# Shaping a nanobody against a bacterial antibiotic biosynthesis monooxygenase

The starting design is a nanobody that lays its CDR3 loop along a strand of its target, a bacterial antibiotic biosynthesis monooxygenase, with CDR1 and CDR2 resting beside it.

Target sequence: MVIVAGHLILKNGARDRFLAASEPAVRLARCATGCRDFAVSADLIDPNRINVYEEWETRDDLTRFRESGPDAALMDSIVEVRVREFVVADADGRG

Starting design: EVQLVESGGGLVQPGGSLRLSCAASGFLFKLFTMGWFRQAPGQEREFVALIDPTGGGADYEDSAKGRFTISRDNAKNTVYLQMNSLKPEDTGVYFCAAGLLTSGTESSYNYWGQGTQVTVSS

A model of the two together, with the target as the first chain:
Amino acid sequence: MVIVAGHLILKNGARDRFLAASEPAVRLARCATGCRDFAVSADLIDPNRINVYEEWETRDDLTRFRESGPDAALMDSIVEVRVREFVVADADGRG
Amino acid sequence: EVQLVESGGGLVQPGGSLRLSCAASGFLFKLFTMGWFRQAPGQEREFVALIDPTGGGADYEDSAKGRFTISRDNAKNTVYLQMNSLKPEDTGVYFCAAGLLTSGTESSYNYWGQGTQVTVSS
């Protein structure tokens, strides 16, 4: 299992538009093979922050979903990306 | 056009040092995690080091810890790999890579350089 988690920092005033533009991608991701969870959420405290959380059954599932690369229109609003991958080992220590 | 251009490779004696540079253009460098990977002849490409977009977090493969230091200069769109105490096992082509996810896994990187040769032999 692979977890993708972290946050984005956006330009001032861009968050609502970014969230609305992200909705089709979130809907597609939640229907994608191997996606266990996919969330893009406004941060409670920082009005320019978006929190990201994804769970994928396998790395191949994650890679396949991300093949087309990032959406250029969404990238224009982003000032900082702090998102990383974590490989989650099962109970016997296998990843 | 995205470009990653590695330099600084060469021939060095065991125990020696090299500093690799990777000049980046054509993308928002400051948003990307930068990584170094290496490929020895006849082997798969393997992770060496990464540095997050801010320069605050770095990670290394086990044999590089304590010997290699990754750094970046976001004003110059450049990532560096300082390699000390080099061993023959470090020989290979070193590739610079850029990705939006911080990960030691090759498939998570979007852009790749053509590589620079590092040879460590007596």

Every structure and binding effect here is computed by a model that predicts complexes and rates their interfaces, and none is measured. Residues are numbered sequentially along each chain, not by an antibody scheme.

The binder's T102 makes backbone-to-backbone hydrogen bonds with target V83 and E85, as neighbouring strands do in a sheet. Binder L31, L100 and L101 supply nonpolar contact, and T54 leans on target R82. Binder S103, T105, S107 and S108 hydrogen bond to a polar patch formed by target R59, T63 and E85. Each variant is built on the working design, the best one so far, and compared with it.

## 1. T105D

Binder T105 rests against target R59 and hydrogen bonds to it. What does a negative charge do here, as in T105D?

Predicted affinity decreases sharply, and the model cannot place the binder reliably. Aspartate ordinarily suits arginine, so the contacts do not explain this.

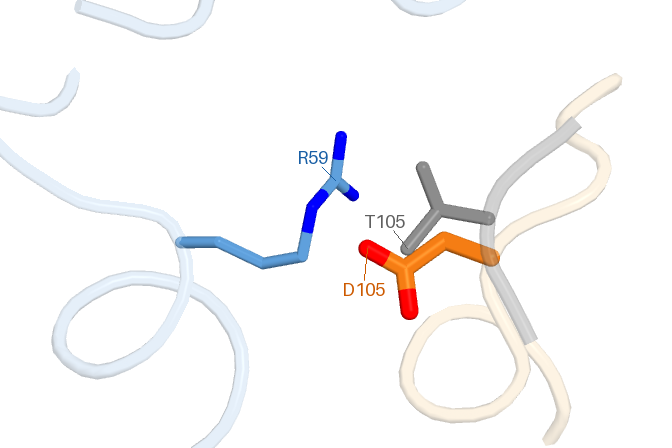
T105D beside target R59, with the old side chain gray, the new one orange and target residues blue. Throughout, dashed lines are the polar contacts of just the one model drawn; a bond that most other predictions lack is treated as absent in the text.

## 2. K30D and T102I

Binder K30 grazes target V79, while T102 pairs with the strand and lies against target R84. How do K30D and T102I fare together?

The predicted effect is strongly negative, with no dependable binding arrangement. The charge reversal, the larger nonpolar side chain or their combination could be responsible.

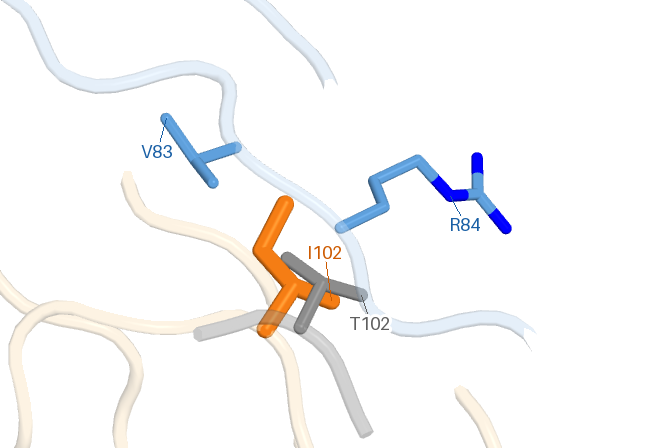
T102I with target V83 and R84.

## 3. T102A

What if T102A trims the side chain lying against target R84 to a methyl group?

Predicted affinity decreases steeply, and the binder's position becomes uncertain. Alanine can make the same backbone bonds, which suggests that the side chain matters too, perhaps because threonine's beta branching favors an extended backbone.

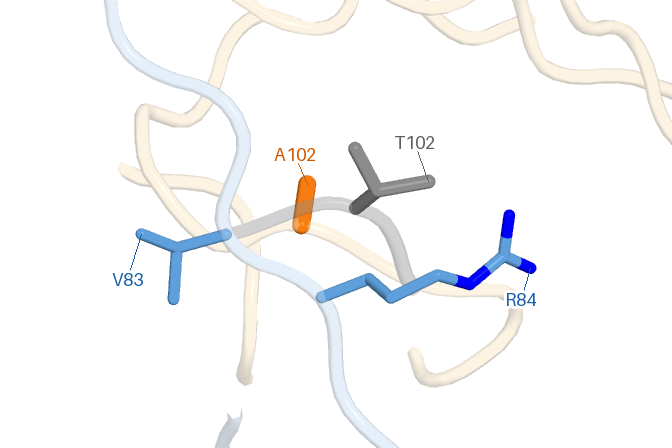
T102A laid onto the earlier pose, near target V83 and R84.

## 4. T102P

How does the backbone pairing with target V83 and E85 respond to the replacement T102P?

The predicted effect is heavily negative, and no clear pose emerges. Proline lacks an amide hydrogen and restricts the backbone, so it probably disrupts the pairing.

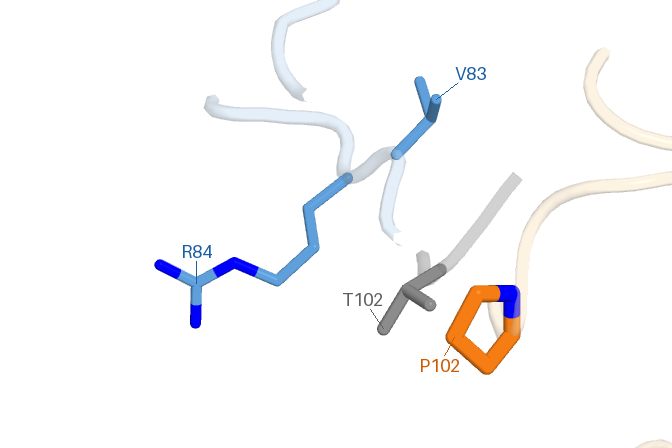
T102P alongside target V83 and R84.

## 5. L101I and S103Y

Binder L101 nestles among target R66, V83 and E85, and binder S103 hydrogen bonds to that glutamate. What follows from L101I with S103Y?

A large decrease in predicted affinity follows, leaving the docking unresolved. Moving the leucine's branch point or adding a ring may crowd the paired strands.

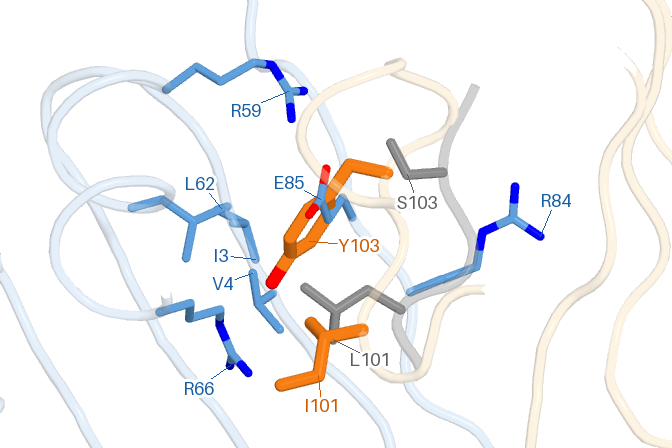
S103Y and L101I on the earlier pose, among target residues including V4, R59, R66 and E85.

## 6. S107G

Binder S107 hydrogen bonds to target T63. What happens when S107G removes its side chain?

Predicted affinity is essentially unchanged. Glycine keeps only a faint contact with T63, so that hydrogen bond appears dispensable. The working design retains serine.

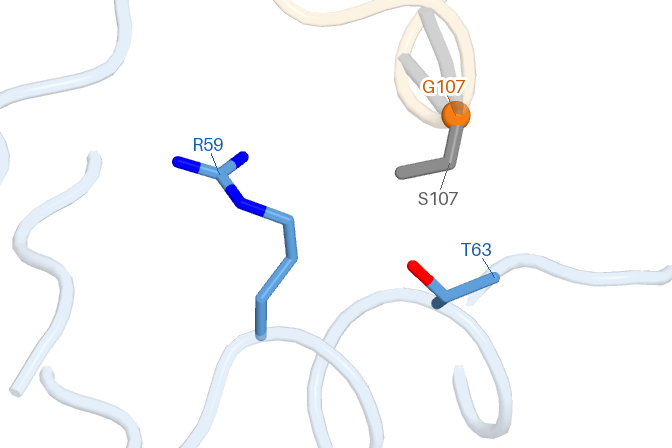
S107G near target R59 and T63.

## 7. L31F and S103R

Binder L31 fits against target I78, V79, E80 and V81, while S103 bonds to target E85. Where do L31F and S103R lead?

Their predicted effect is strongly negative, and the model finds no convincing fit. Arginine could pair with E85, but both replacements add bulk where space may be limited, and either could be at fault.

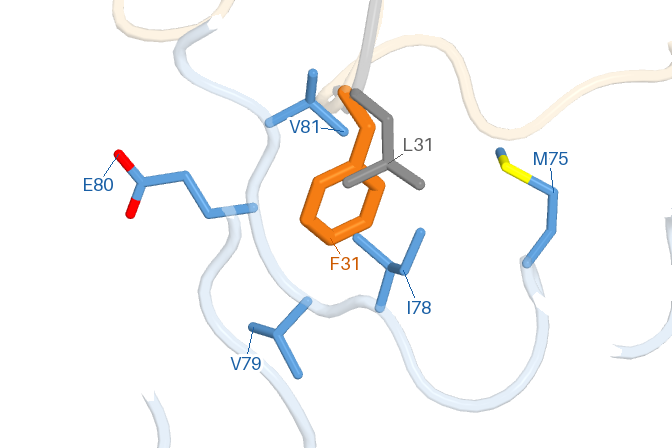
L31F on the earlier pose, with target M75 and I78 through V81.

## 8. L28K and T105D

Binder L28 has no consistent target contact, and T105 hydrogen bonds to target R59. What comes of combining L28K with T105D?

Predicted affinity increases, and both replacements enter the working design. D105 forms a salt bridge with R59, while K28 hydrogen bonds to the backbone of target M75 despite the like charge of target K11 nearby. Since T105D alone is unfavorable, its effect depends on position 28. The new CDR1 contact may steady a pose in which the salt bridge can form.

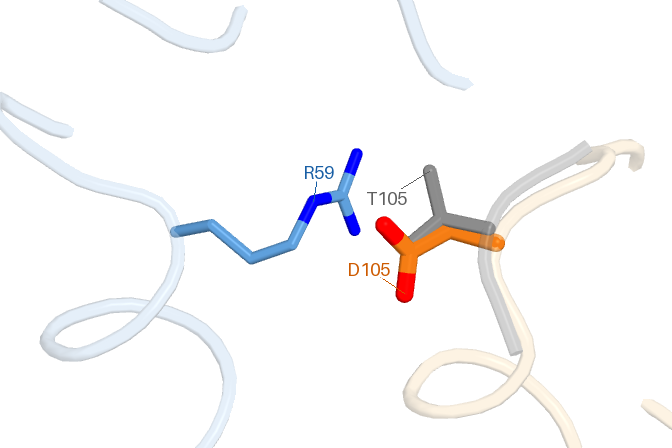
T105D next to target R59.

## 9. T102D

Binder T102 lies against the positively charged target R84. How does T102D, with the opposite charge, perform?

The predicted effect is very negative, with no trustworthy pose. Aspartate is a poor strand former, which may outweigh any attraction to the arginine.

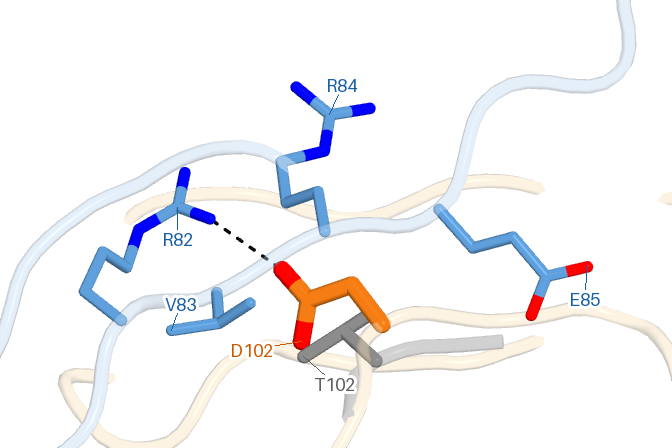
T102D with target R82 through E85.

## 10. F32W

Binder F32 only brushes target M75. What does the larger ring of F32W bring?

It brings a steep decrease in predicted affinity and an ill-defined complex. The light contact explains little, though tryptophan might disturb the binder's own loops.

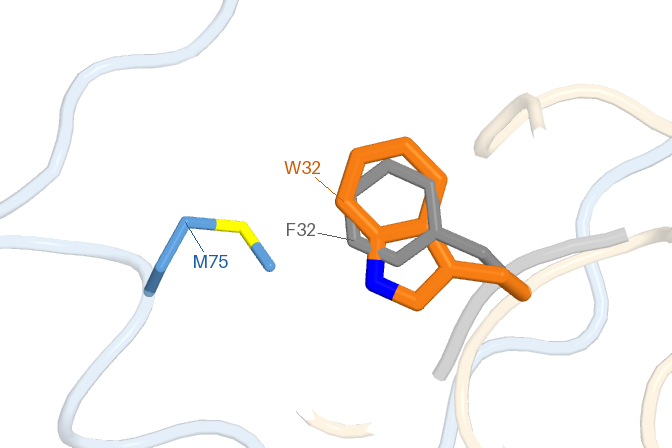
F32W near target M75.

## 11. K28I and D105Q

Binder K28 bonds to the backbone of target M75, and D105 pairs with target R59. What if K28I and D105Q remove both charges?

The predicted effect is about neutral, so the working design keeps K28 and D105. I28 skims M75, Q105 lies against R59 without a salt bridge, and binder L31 gains contact with M75. That contact, plus relief from repulsion by target K11, may offset the lost bonds.

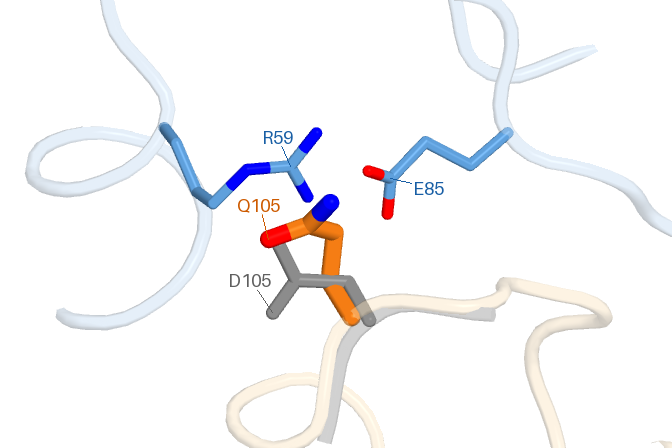
D105Q with target R59 and E85.

## 12. K30F

Binder K30 makes only glancing contact with target V79. How does the nonpolar replacement K30F fare beside that valine?

Predicted affinity decreases greatly, and the binder has no settled placement. So slight a contact does not account for this, although lysine's charge or its influence on loop shape might.

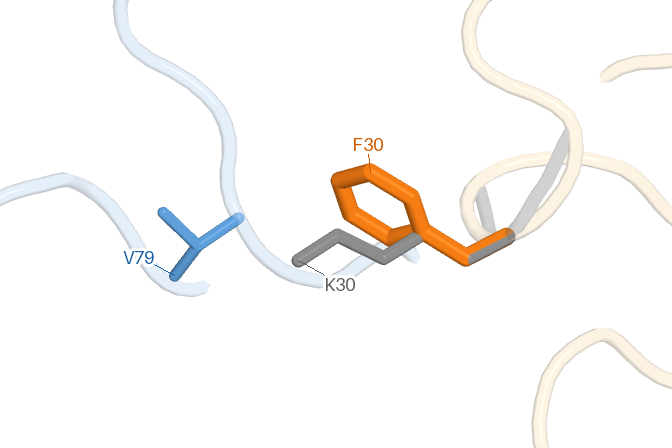
K30F laid onto the earlier pose beside target V79.

## 13. K30F and L31K

What happens when K30F, near target V79, is joined by L31K, which replaces the leucine covering target I78 through V81?

The predicted effect is again strongly negative, without a reliable pose. Burying a lysine could be costly, but K30F alone already gives a large loss, so the part played by L31K is unknown.

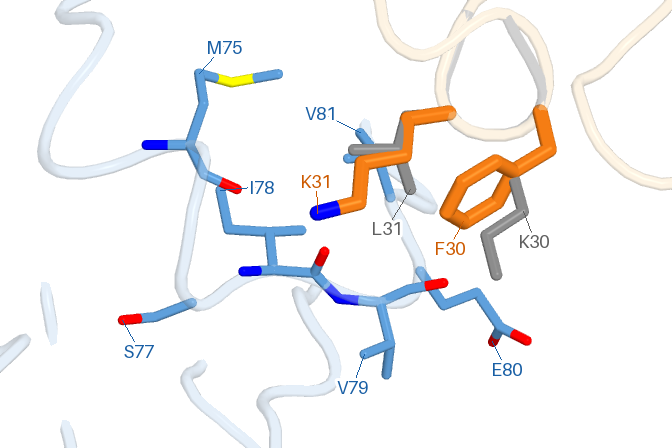
L31K and K30F on the earlier pose, with target M75 and S77 through V81.

## 14. P53W and S107Y

Binder P53 lightly meets target V81, and in the working design S107 now hydrogen bonds to target R59. What do P53W and S107Y do?

Predicted affinity decreases markedly, and the model cannot settle on a complex. Either ring may clash, or losing proline may reshape CDR2.

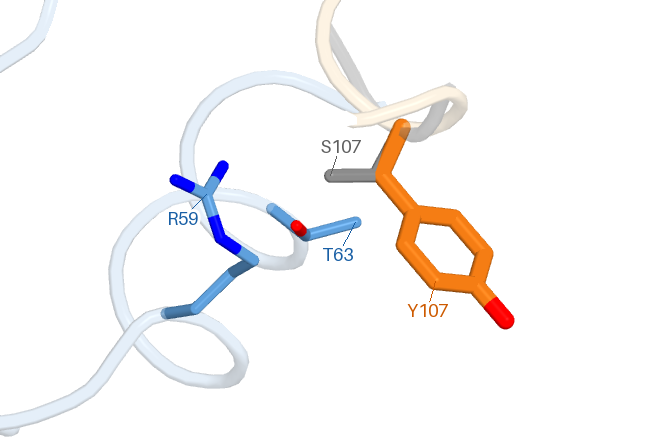
S107Y on the earlier pose, near target R59 and T63.

## 15. S103W and N110V

Binder S103 bonds to target E85, and binder N110 rests on target P70. How does the interface take S103W with N110V?

The predicted effect is deeply negative, and the docking is uncertain. Every variant enlarging S103 has fared poorly, suggesting a tight space, but each also carries another replacement.

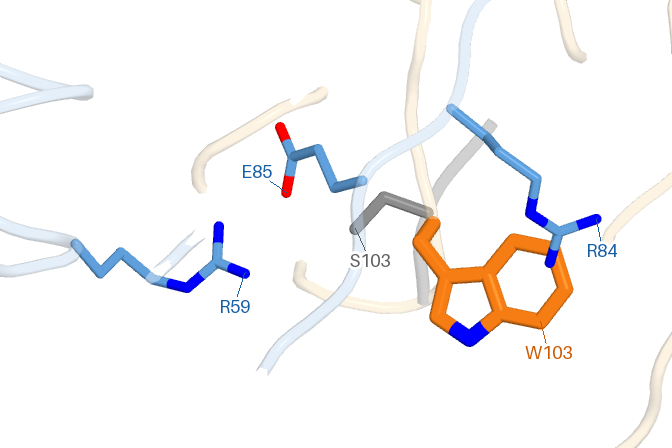
S103W on the earlier pose, with target R59, R84 and E85.

## 16. L31Y

What does L31Y alone do to the binder's contact with target I78 through V81?

Predicted affinity decreases by a wide margin, and no firm pose remains. This isolates position 31 and suggests that leucine fits a surface that a longer, rigid ring with a hydroxyl does not.

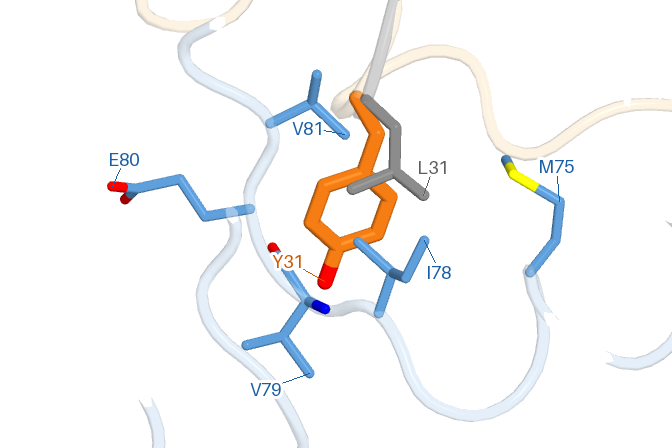
L31Y on the earlier pose, beside target M75 and I78 through V81.

## 17. T102I

Binder T102 still pairs with the strand and lies against target R84. What is the result of T102I by itself?

The predicted effect is positive, and I102 joins the working design. It keeps the backbone bonds and the R84 contact while adding packing against target V83. Unlike alanine, proline and aspartate, isoleucine shares threonine's beta branching, so it probably preserves the strand while offering more nonpolar surface. The loss in variant 2 may therefore stem from K30D, although positions 28 and 105 also differ there.

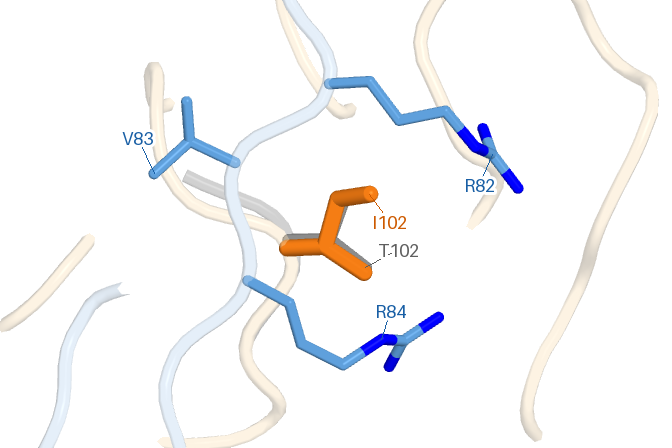
T102I with target R82, V83 and R84.

## 18. L100D

Binder L100 sits against target P70 and M75. What changes with L100D?

Predicted affinity decreases sharply, and the binder loses its defined position. Those partners are nonpolar, so aspartate likely sacrifices hydrophobic contact and gets no compensation for shedding water.

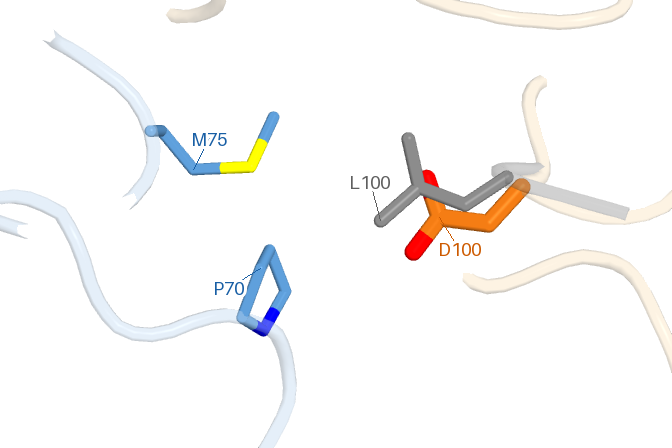
L100D on the earlier pose, near target P70 and M75.

## 19. D52E

Binder D52 forms a salt bridge with target R82. What happens when D52E lengthens it by one methylene group?

Predicted affinity increases, and the working design takes on E52. Glutamate bridges to both target R82 and R84, while the binder's D59 loses its own salt bridge with R84. The longer reach probably places the charge better between the arginines.

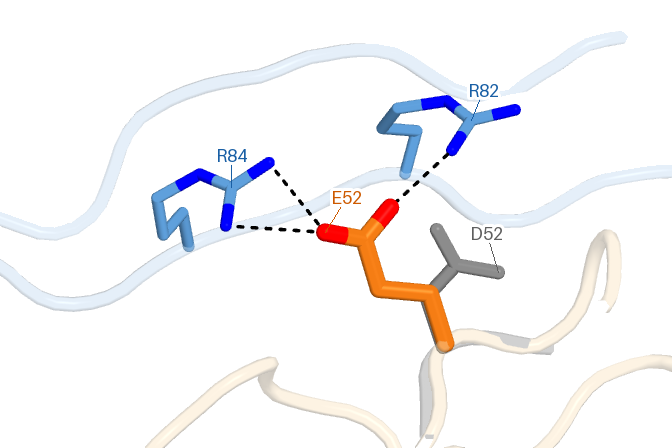
D52E with target R82 and R84.

## The resulting design and what the target wants

The best design overall carries L28K, D52E, T102I and T105D: EVQLVESGGGLVQPGGSLRLSCAASGFKFKLFTMGWFRQAPGQEREFVALIEPTGGGADYEDSAKGRFTISRDNAKNTVYLQMNSLKPEDTGVYFCAAGLLISGDESSYNYWGQGTQVTVSS

Its predicted affinity is far above that of the start, though the model is only moderately confident in the interface.

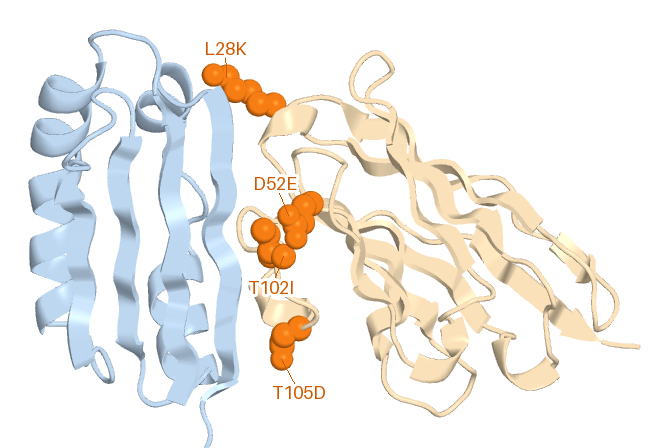
The whole final complex, with the target pale blue, the binder pale orange and side chains that differ from the start as orange spheres.

The predictions favor a CDR3 that pairs its backbone with target V83 and E85 through a beta-branched residue at binder position 102, with isoleucine the best of those tried. They favor keeping binder L31 against target I78 through E80, L100 against target P70 and M75, and, on less direct evidence, L101 against target V4, R66, V83 and E85.

Around this core, they favor glutamate at binder position 52 to reach target R82 and R84, and probably a small hydrogen bonding residue at 103 for target E85. Binder positions 28 and 105 are best chosen together, with lysine and aspartate doing about as well as isoleucine and glutamine. Position 107 accepts serine or glycine.

In the binder, the predictions argue against alanine, proline or aspartate at 102, aspartate at 100, and aspartate at 105 while 28 remains leucine. They also discourage added aromatic bulk, most clearly at 30, 31 and 32, even where the original residue hardly meets the target.